The target was a bacterial toxin of the PemK/MazF family, from a type II toxin-antitoxin system: MRRIVRGEVWIVDLGYQGKIRPCVVISQEPEDIDRDLRTVAPFTTQPRRSRFEVPLDVPALSREKSVVDAQNLMTTTSSKFLRKVGRLSGVQLDEVCAAARAWLEL

The starting binder was a nanobody (VHH): EVQLVESGGGLVQPGGSLTLSCAASGFTVSNYFMAWYRQAPGKKRELVAGILGPDVTFYMDSVKGRFTISRDNAKNSVYLQMNSLRAEDTAVYYCARSTSSFTLSDDEAHWGQGTLVTVSS

Predicted starting complex, target first:
């Protein structure tokens, strides 16, 4: 089974709209009895200064400031994960997850 | 004006190799998410391989281990080395540039005109 670990940044094929973009993994690893799914928050190219957006510096992606859209959570299978490109620090991951929790009122 | 010109297509036998080239103008390839797509007759255009940043490459499973995407910044060009070619690789191959630095969308990308690869005995 492919290892896709919480806090990693992957290029993901997000399906229907044909969009391929970097995403950060926010879900834990499934065990054998669980479904082969991961929940991700995508990076956006069109930030709007929403409180659910998280600015991050991920050098592997681009020289521009990167923003994660923690409102647009998506869940997909491991087969859609194309390439690992990095991993967030614990602080960066905490910020993304805090924004996602706030969006979901959890 | 953004332009992408593919070349290097042709007729090749199964097991053979080809190198495709994509010459870009009007932008700097290293600043964008660059990709190769292909379209077989009667099928939708599909992603083959992509390159983002200095070291980030990725491949669809159907070509992984056989195809290599690369970039030459001095020539502002992107390449696709295709080895161990199979009949199912027959298609028109397109070079694509993202609309932004790290998101590639097949309905919003900038496309070249394509180069035909035919794999036939």
């Amino acid at each position: 089974m492919r290892r896709i670990v919480r806090g990693e940044v992957w290029i993901v094929d997000l399906g229907y709209q044909g969009k391929i973009r970097p995403c950060v993994v926010i879900s834990q690893e499934p065990e054998d009895i669980d479904r082969d799914l991961r929940t991700v928050a995508p990076f956006t190219t069109q930030p709007r200064r929403s409180r659910f957006e998280v600015p991050l510096d991920v050098p592997a992606l681009s020289r521009e400031k990167s923003v994660v859209d923690a409102q647009n959570l998506m869940t997909t299978t491991s087969s859609k994960f194309l390439r690992k490109v990095g991993r967030l620090s614990g602080v960066q991951l905490d910020e993304v997850c805090a924004a996602a929790r706030a969006w979901l009122e959890l | 004006e953004v332009q992408l010109v593919e070349s290097g297509g042709g007729l090749v036998q199964p097991g053979g190799s080809l190198t495709l080239s994509c010459a870009a103008s009007g932008f700097t390839v290293s600043n964008y998410f660059m990709a190769w797509y292909r379209q077989a007759p009667g099928k939708k255009r599909e992603l083959v391989a992509g390159i983002l940043g200095p070291d980030v490459t990725f491949y669809m499973d159907s070509v992984k281990g056989r195809f290599t995407i690369s970039r030459d910044n001095a020539k502002n060009s992107v390449y696709l080395q295709m080895n161990s070619l199979r009949a199912e690789d027959t298609a028109v191959y397109y070079c694509a540039r993202s609309t932004s630095s790290f998101t590639l969308s097949d309905d919003e990308a900038h496309w070249g005109q394509g180069t035909l690869v035919t794999v036939s005995s």

Numbering runs sequentially along each chain and follows no antibody scheme. Nothing here was measured: the structures were predicted, and every effect on binding was computed from the modelled interfaces.

The site spanned several target strands, with a short helix and loops beside them. The binder's CDR2 lay against a largely hydrophobic patch of target Ile11, Leu61, Leu82, Arg83 and Val85. CDR3 reached target Pro22, Phe43, Thr44 and Thr45 and ran along Ile20 and Arg21, while binder Phe33 in CDR1 and Leu47 in the framework also rested on target Ile20. Each mutant was built on the best design so far, called the current lead, and compared with it.

## Mutant 1: L104Y

Binder Leu104, in CDR3, shared a main-chain hydrogen bond with target Ile20. With tyrosine there, the mutant scored below the starting design. It could not be placed reliably on the target, so its contacts were unknown. A main-chain bond needs no particular side chain, but the larger, hydroxyl-tipped ring may have fitted poorly beside it.

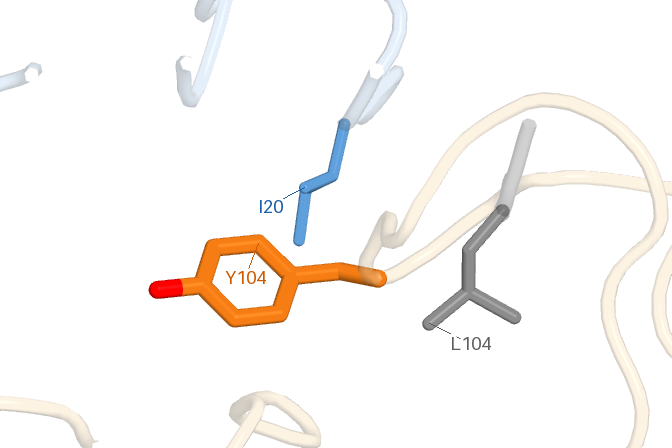
L104Y laid onto the earlier pose near target Ile20, with the old side chain gray, the new one orange and the target blue. Throughout, dashed lines are the polar contacts of just the one model drawn; the discussion ignores those that don't recur across predictions.

## Mutant 2: S105M

Next along CDR3, Ser105 grazed target Gln17, Gly18 and Lys19. Changing it to methionine gave a score below the current lead. Again no dependable binding arrangement emerged. A long, nonpolar side chain may have been a poor substitute for a small hydroxyl at this polar edge.

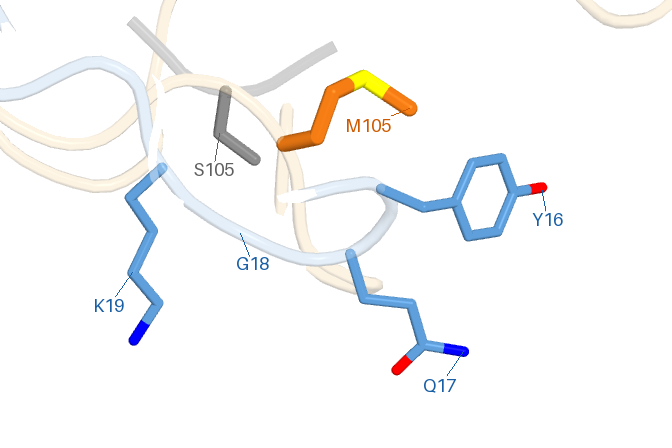
S105M beside target Tyr16, Gln17, Gly18 and Lys19.

## Mutant 3: F102T

This edit put threonine in place of CDR3 Phe102, whose ring lay against target Pro22, Phe43, Thr44 and Thr45. The mutant scored about level with the current lead and was not kept. Thr102 packed only against Pro22, and binder Thr57 lost its side-chain hydrogen bond to target Arg83. The ring's broad contact apparently offered little advantage over a small, branched residue.

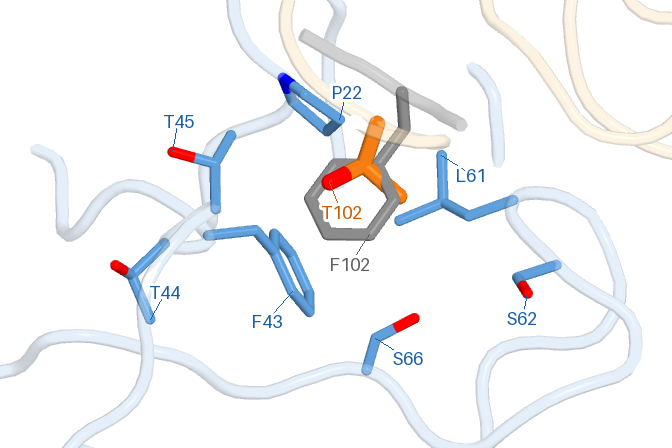
F102T among target Pro22, Phe43, Thr44 and Thr45.

## Mutant 4: F33K and F102T

Here F102T was joined by a lysine at binder Phe33, the CDR1 residue resting on target Ile20. The pair scored far below the current lead, and the predicted complex was unreliable. Because F102T alone had changed little, suspicion fell on F33K, by itself or in combination. A charge pressed against isoleucine would give up water without gaining a polar partner.

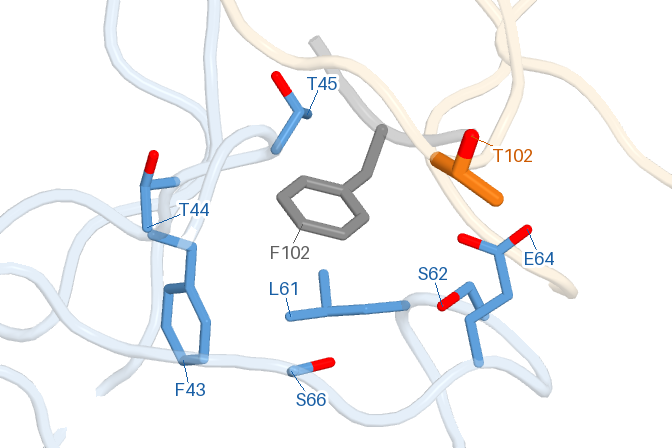
F102T from this mutant, laid onto the earlier pose near target Phe43, Thr44, Thr45 and Leu61.

## Mutant 5: N31P and S100T

Binder Asn31 in CDR1, which brushed target Arg63, became proline, and Ser100 in CDR3, which sat against target Thr45, became threonine. The score hardly moved, and the current lead stayed. Pro31 had no consistent contact, Thr100 only skimmed Thr45, and the side-chain bond from binder Thr57 to target Arg83 disappeared again. These contacts seemed to contribute little, although opposing effects could have cancelled.

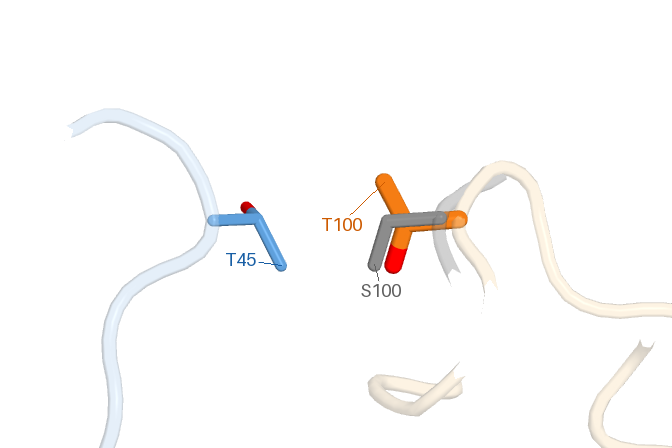
S100T next to target Thr45.

## Mutant 6: V56D and D107S

Aspartate replaced CDR2 Val56, which leaned on target Val85, and serine replaced CDR3 Asp107, which only just reached target Gln17. This mutant fell far below the current lead and had no trustworthy placement. A carboxylate against valine was the likelier cause, since burying a charge is costly, but neither edit was tried alone.

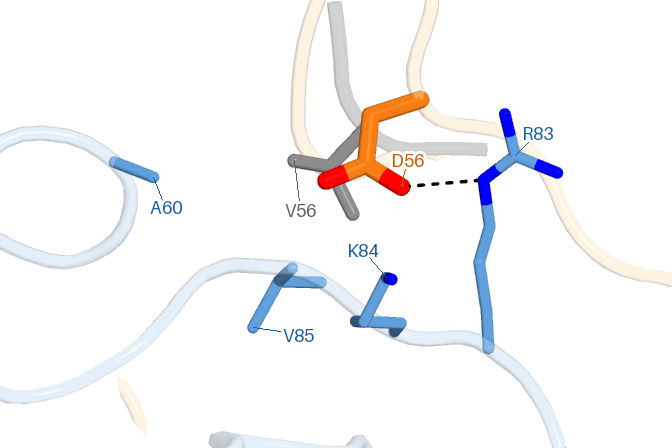
V56D with target Ala60, Arg83, Lys84 and Val85.

## Mutant 7: G53P and S105P

Prolines went in at CDR2 Gly53, in faint contact with target Ala60, and at CDR3 Ser105, beside target Gln17, Gly18 and Lys19. Together they scored below the current lead, leaving the binder's position uncertain. Proline restricts the backbone and removes its amide hydrogen, so either loop may have lost a shape it needed.

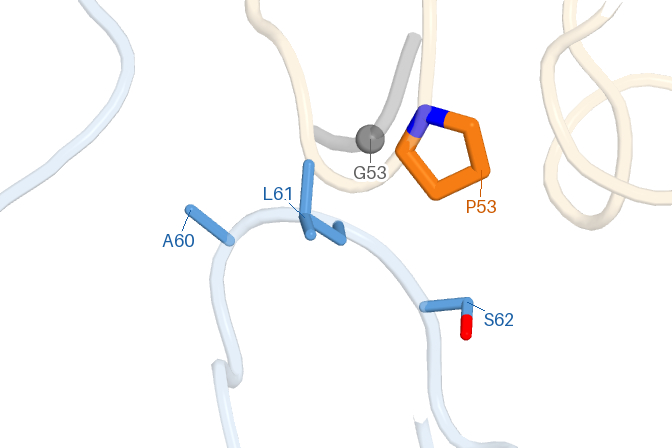
G53P laid onto the earlier pose beside target Ala60, Leu61 and Ser62.

## Mutant 8: L52E and F102R

CDR2 Leu52, which touched target Leu61, became glutamate. CDR3 Phe102, over target Pro22, Phe43, Thr44 and Thr45, became arginine. The result was a score far below the current lead, with no credible model of the complex. Both edits put charges where hydrophobic side chains had packed, a plausible reason for the drop, though their shares could not be separated.

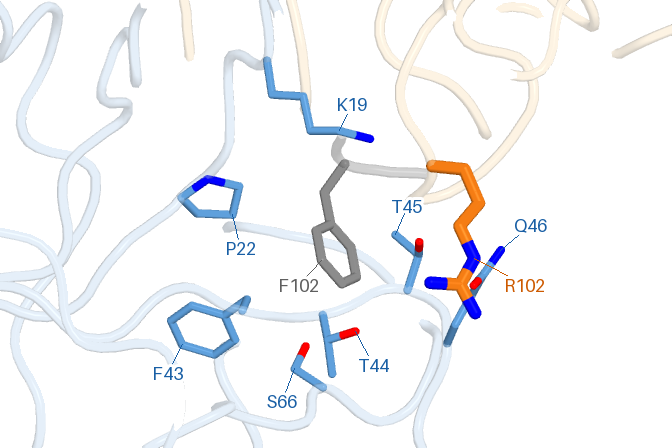
F102R laid onto the earlier pose among target Pro22, Phe43, Thr44 and Thr45.

## Mutant 9: F102Y and D106I

F102Y added a hydroxyl to the same CDR3 ring over target Pro22 and Phe43, while isoleucine replaced binder Asp106, which skimmed target Gln17 and Gly18. The mutant scored above the starting design and became the current lead, carrying both edits forward.

Tyr102 packed against target Pro22, Phe43 and Thr45 and hydrogen-bonded to the backbone of Thr44, whereas Ile106 remained marginal. Binder Val56 gained contact with target Arg83 as binder Thr57 lost its side-chain bond there. The new hydrogen bond may have helped, but a contribution from Ile106 could not be excluded.

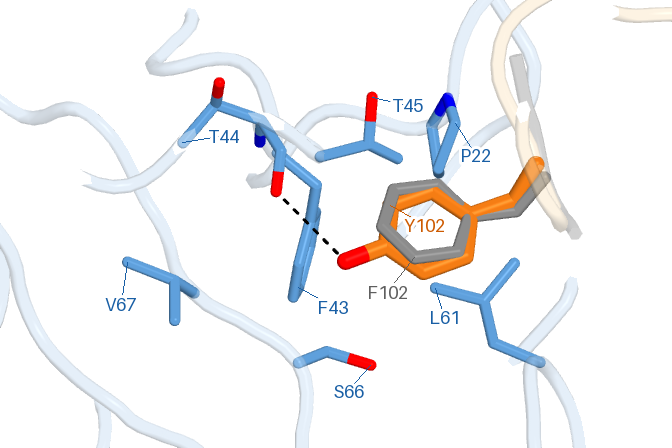
F102Y with target Pro22, Phe43, Thr44, Thr45 and Ser66.

## Mutant 10: S105P

In the current lead, binder Ser105 packed against target Lys19. Proline, now the only edit, scored below serine. Pro105 hardly reached Lys19, and the main-chain bond between binder Leu104 and target Ile20 was gone. Binder Val56 also left target Arg83, although binder Leu52 gained contact with target Leu61. The rigid proline probably drew the neighbouring backbone away from the target strand.

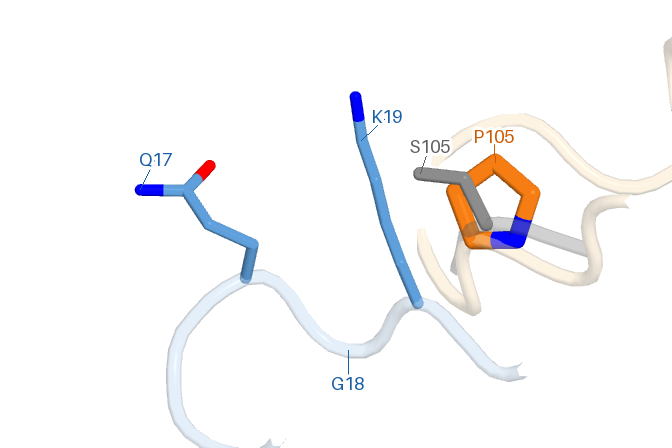
S105P beside target Gln17, Gly18 and Lys19.

## Mutant 11: F58Y and T103N

CDR2 Phe58, nestled against target Ile11, Leu82 and Arg83, became tyrosine, and CDR3 Thr103, against target Arg21, became asparagine. The score dropped far below that of the current lead, and no placement was reliable enough to read contacts from. A hydroxyl may have been unwelcome in the hydrophobic patch, or asparagine may have packed less well than branched threonine.

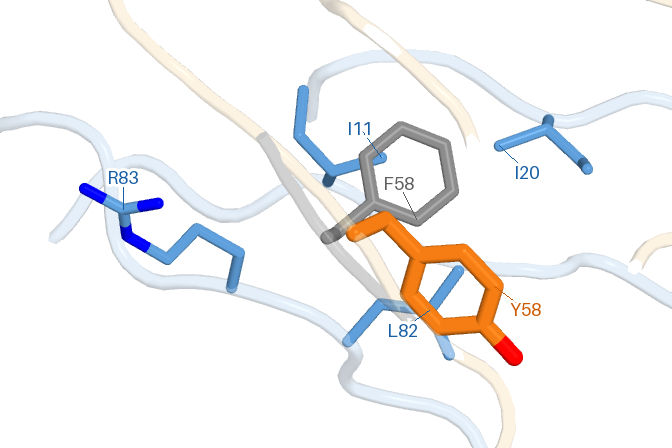
F58Y laid onto the earlier pose near target Ile11, Ile20, Leu82 and Arg83.

## Mutant 12: S105L

Leucine was substituted for binder Ser105, the CDR3 neighbour of target Lys19. It scored below the current lead. Leu105 still lay against Lys19 and no other contact changed, so the contacts did not explain the loss. Taken with methionine and proline, the result suggested a preference for a small, polar residue that leaves the backbone free.

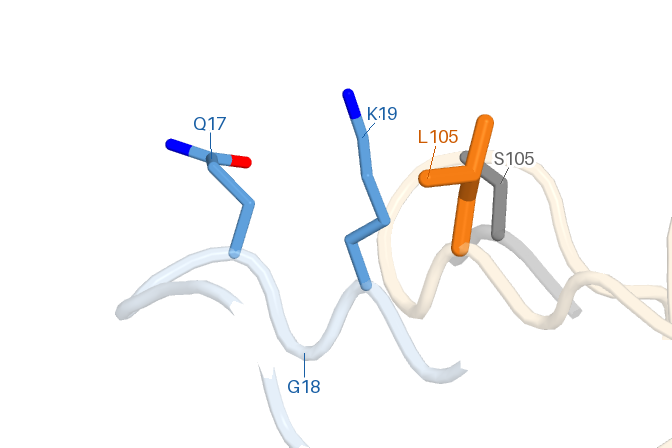
S105L beside target Gln17, Gly18 and Lys19.

## Mutant 13: P54R

Binder Pro54 in CDR2, which made only glancing contact with Pro59 and Ala60 in the target helix, was changed to arginine. This mutant scored above the current lead and took its place.

Arg54 packed against target Ala60, shared a main-chain hydrogen bond with it, and bonded through its side chain to the backbone of Pro59. Elsewhere, binder Leu52 met target Leu61, binder Val56 met Ala60, and binder Tyr102 bonded to target Ser66. Unlike proline, arginine donates hydrogen bonds from both backbone and side chain, which likely suited the exposed carbonyls of this short helix.

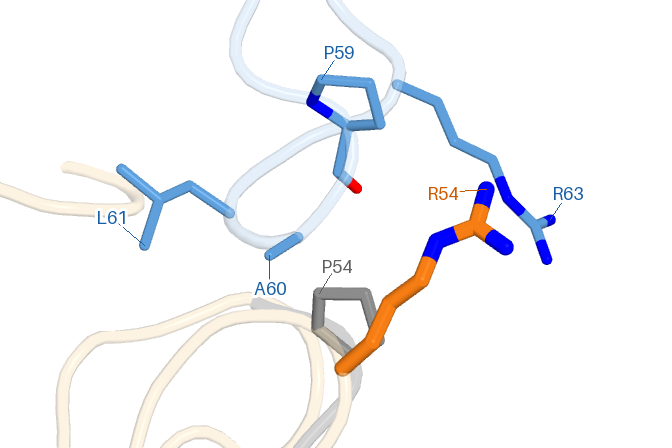
P54R with target Pro59, Ala60, Leu61 and Arg63.

## Mutant 14: Y102I

Binder Tyr102 by now covered target Pro22, Phe43, Thr44, Thr45 and Ser66, with hydrogen bonds to Ser66 and the Thr44 backbone. Exchanging it for isoleucine lifted the score above the current lead, and the edit was kept.

Ile102 gave up those bonds but held Pro22, Phe43, Thr44 and Thr45 and added target Leu61. Binder Val56 also reached Leu61, and binder Ser101 hydrogen-bonded to target Glu64. A compact hydrophobic shape seemed to matter more than a ring or hydroxyl. That reading also fitted threonine, similarly branched but smaller and more polar, which had merely matched phenylalanine.

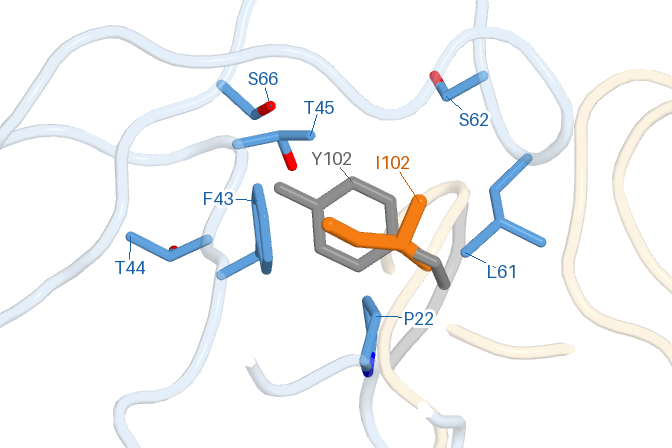
Y102I among target Pro22, Phe43, Thr44, Thr45, Leu61 and Ser66.

## Mutant 15: S98G and T103I

Both edits lay in CDR3: glycine for Ser98, which had no lasting target contact, and isoleucine for Thr103, which rested on target Arg21. The combination scored above the current lead, and both were carried forward.

Ile103 spread across target Lys19, Arg21 and Thr44, while Gly98 stayed out of contact. Binder Ser100 settled on target Thr45, but binder Leu47 left target Ile20, and binder Leu52 and Val56 left target Leu61. Lysine and arginine have long hydrocarbon stems, which plausibly gave isoleucine a good surface. Glycine could also have helped by letting the loop adjust.

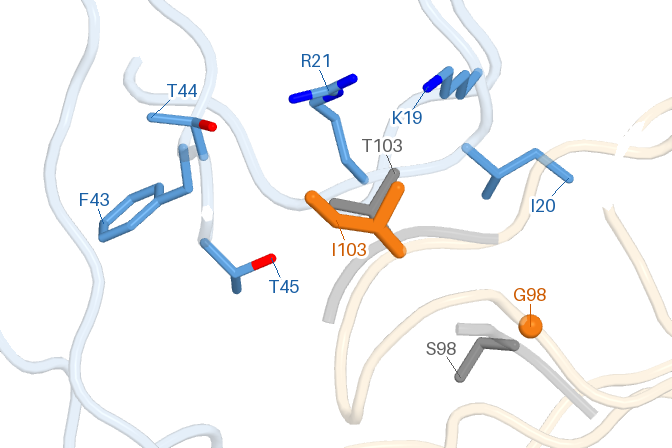
T103I and S98G with target Lys19, Ile20, Arg21 and Thr44.

## Mutant 16: F58Y and S105D

Tyrosine again replaced CDR2 Phe58, which lay on target Ile11 and Leu82, this time alongside aspartate for CDR3 Ser105, which touched target Lys19. The mutant came in below the current lead.

Tyr58 kept Leu82 but lost Ile11, and binder Met60 came off Leu82. Asp105 formed a salt bridge with target Arg21, binder Ile106 gained packing and a main-chain bond with target Gly18, and binder Ile103 shifted from target Lys19 to Thr45. The new polar contacts apparently did not repay the loosened hydrophobic patch or the loss of serine, and either edit could have been responsible.

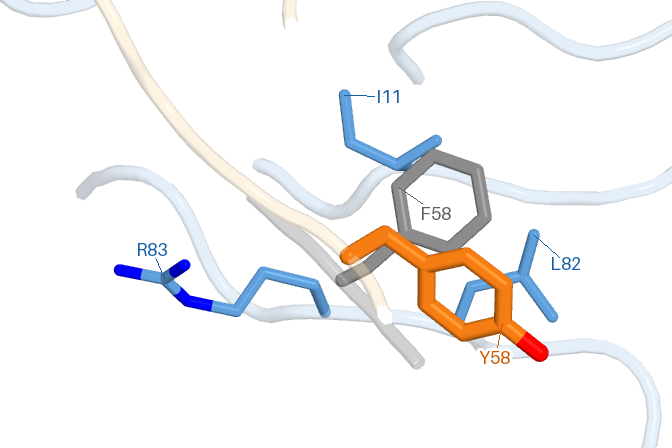
F58Y near target Ile11, Leu82 and Arg83.

## Mutant 17: F33L and L104F

Leucine replaced CDR1 Phe33, which packed against target Ile20, and phenylalanine replaced CDR3 Leu104, whose backbone bonded to the same residue. The mutant scored on a par with the current lead, and neither edit was kept.

Phe104 preserved the main-chain bond, while Leu33 made no persistent contact. Binder Leu47 and Phe58 closed onto Ile20, perhaps compensating. Binder Leu52 moved from target Ile11 to Leu61, and binder Met60 lost target Leu82. Tolerance of phenylalanine at 104 hinted that tyrosine's hydroxyl had been the earlier difficulty, though the surrounding sequence differed.

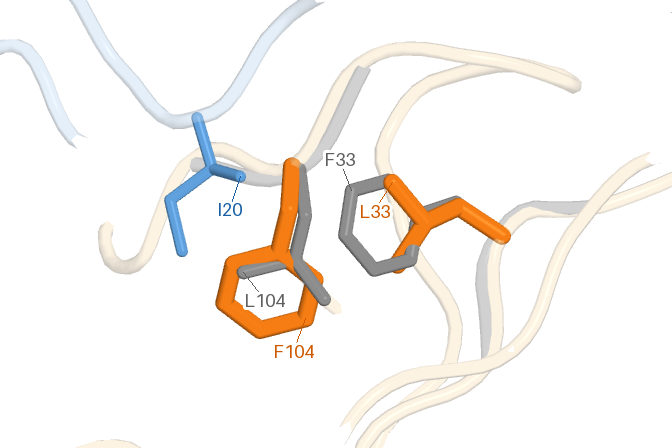
L104F and F33L around target Ile20.

## What the predictions favored

Mutant 15 was the best design overall. Carrying P54R, S98G, F102I, T103I and D106I, it scored far above the start and had a confidently predicted interface.

Its sequence was: EVQLVESGGGLVQPGGSLTLSCAASGFTVSNYFMAWYRQAPGKKRELVAGILGRDVTFYMDSVKGRFTISRDNAKNSVYLQMNSLRAEDTAVYYCARGTSSIILSIDEAHWGQGTLVTVSS

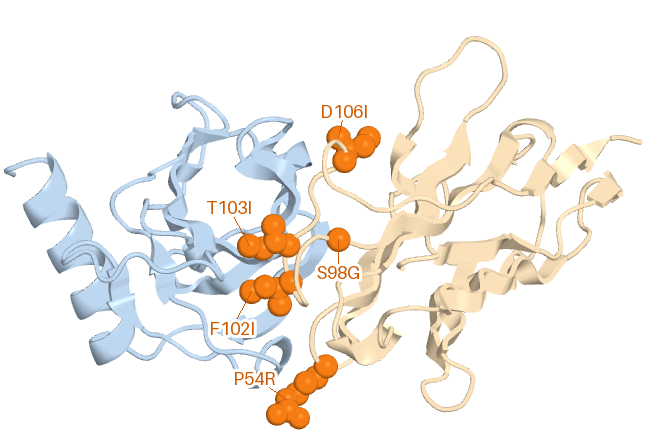
The final complex, with the target pale blue, the binder pale orange and side chains that differ from the start as orange spheres.

The predictions favored hydrophobic packing framed by hydrogen bonds involving the backbone. In CDR3, that meant branched, nonpolar side chains: Ile102 against target Pro22, Thr45 and Leu61, and Ile103, introduced together with Gly98, against target Lys19, Arg21 and Thr44. Binder Leu104 paired its backbone with target Ile20, and a small serine was preferred at 105. Around them, binder Ser101, Asp107 and Glu108 made polar contacts with target Glu64, Tyr16 and Lys19, respectively.

In CDR2, the predictions favored a hydrogen-bond donor at 54, where arginine in the final model bonded to the backbone of target Ala60 and Ser62. They also favored keeping binder Leu52, Val56 and Phe58 nonpolar over target Ile11, Ala60, Leu82 and Arg83, with hydrophobic cover for target Ile20 from binder Phe33 or nearby side chains.

For predicted binding, the edits to avoid were proline or a long hydrophobic residue at binder position 105 and tyrosine at 104. Charges at 33, 52, 56 and 102 and tyrosine at 58 also looked unfavorable, although that evidence came only from paired edits.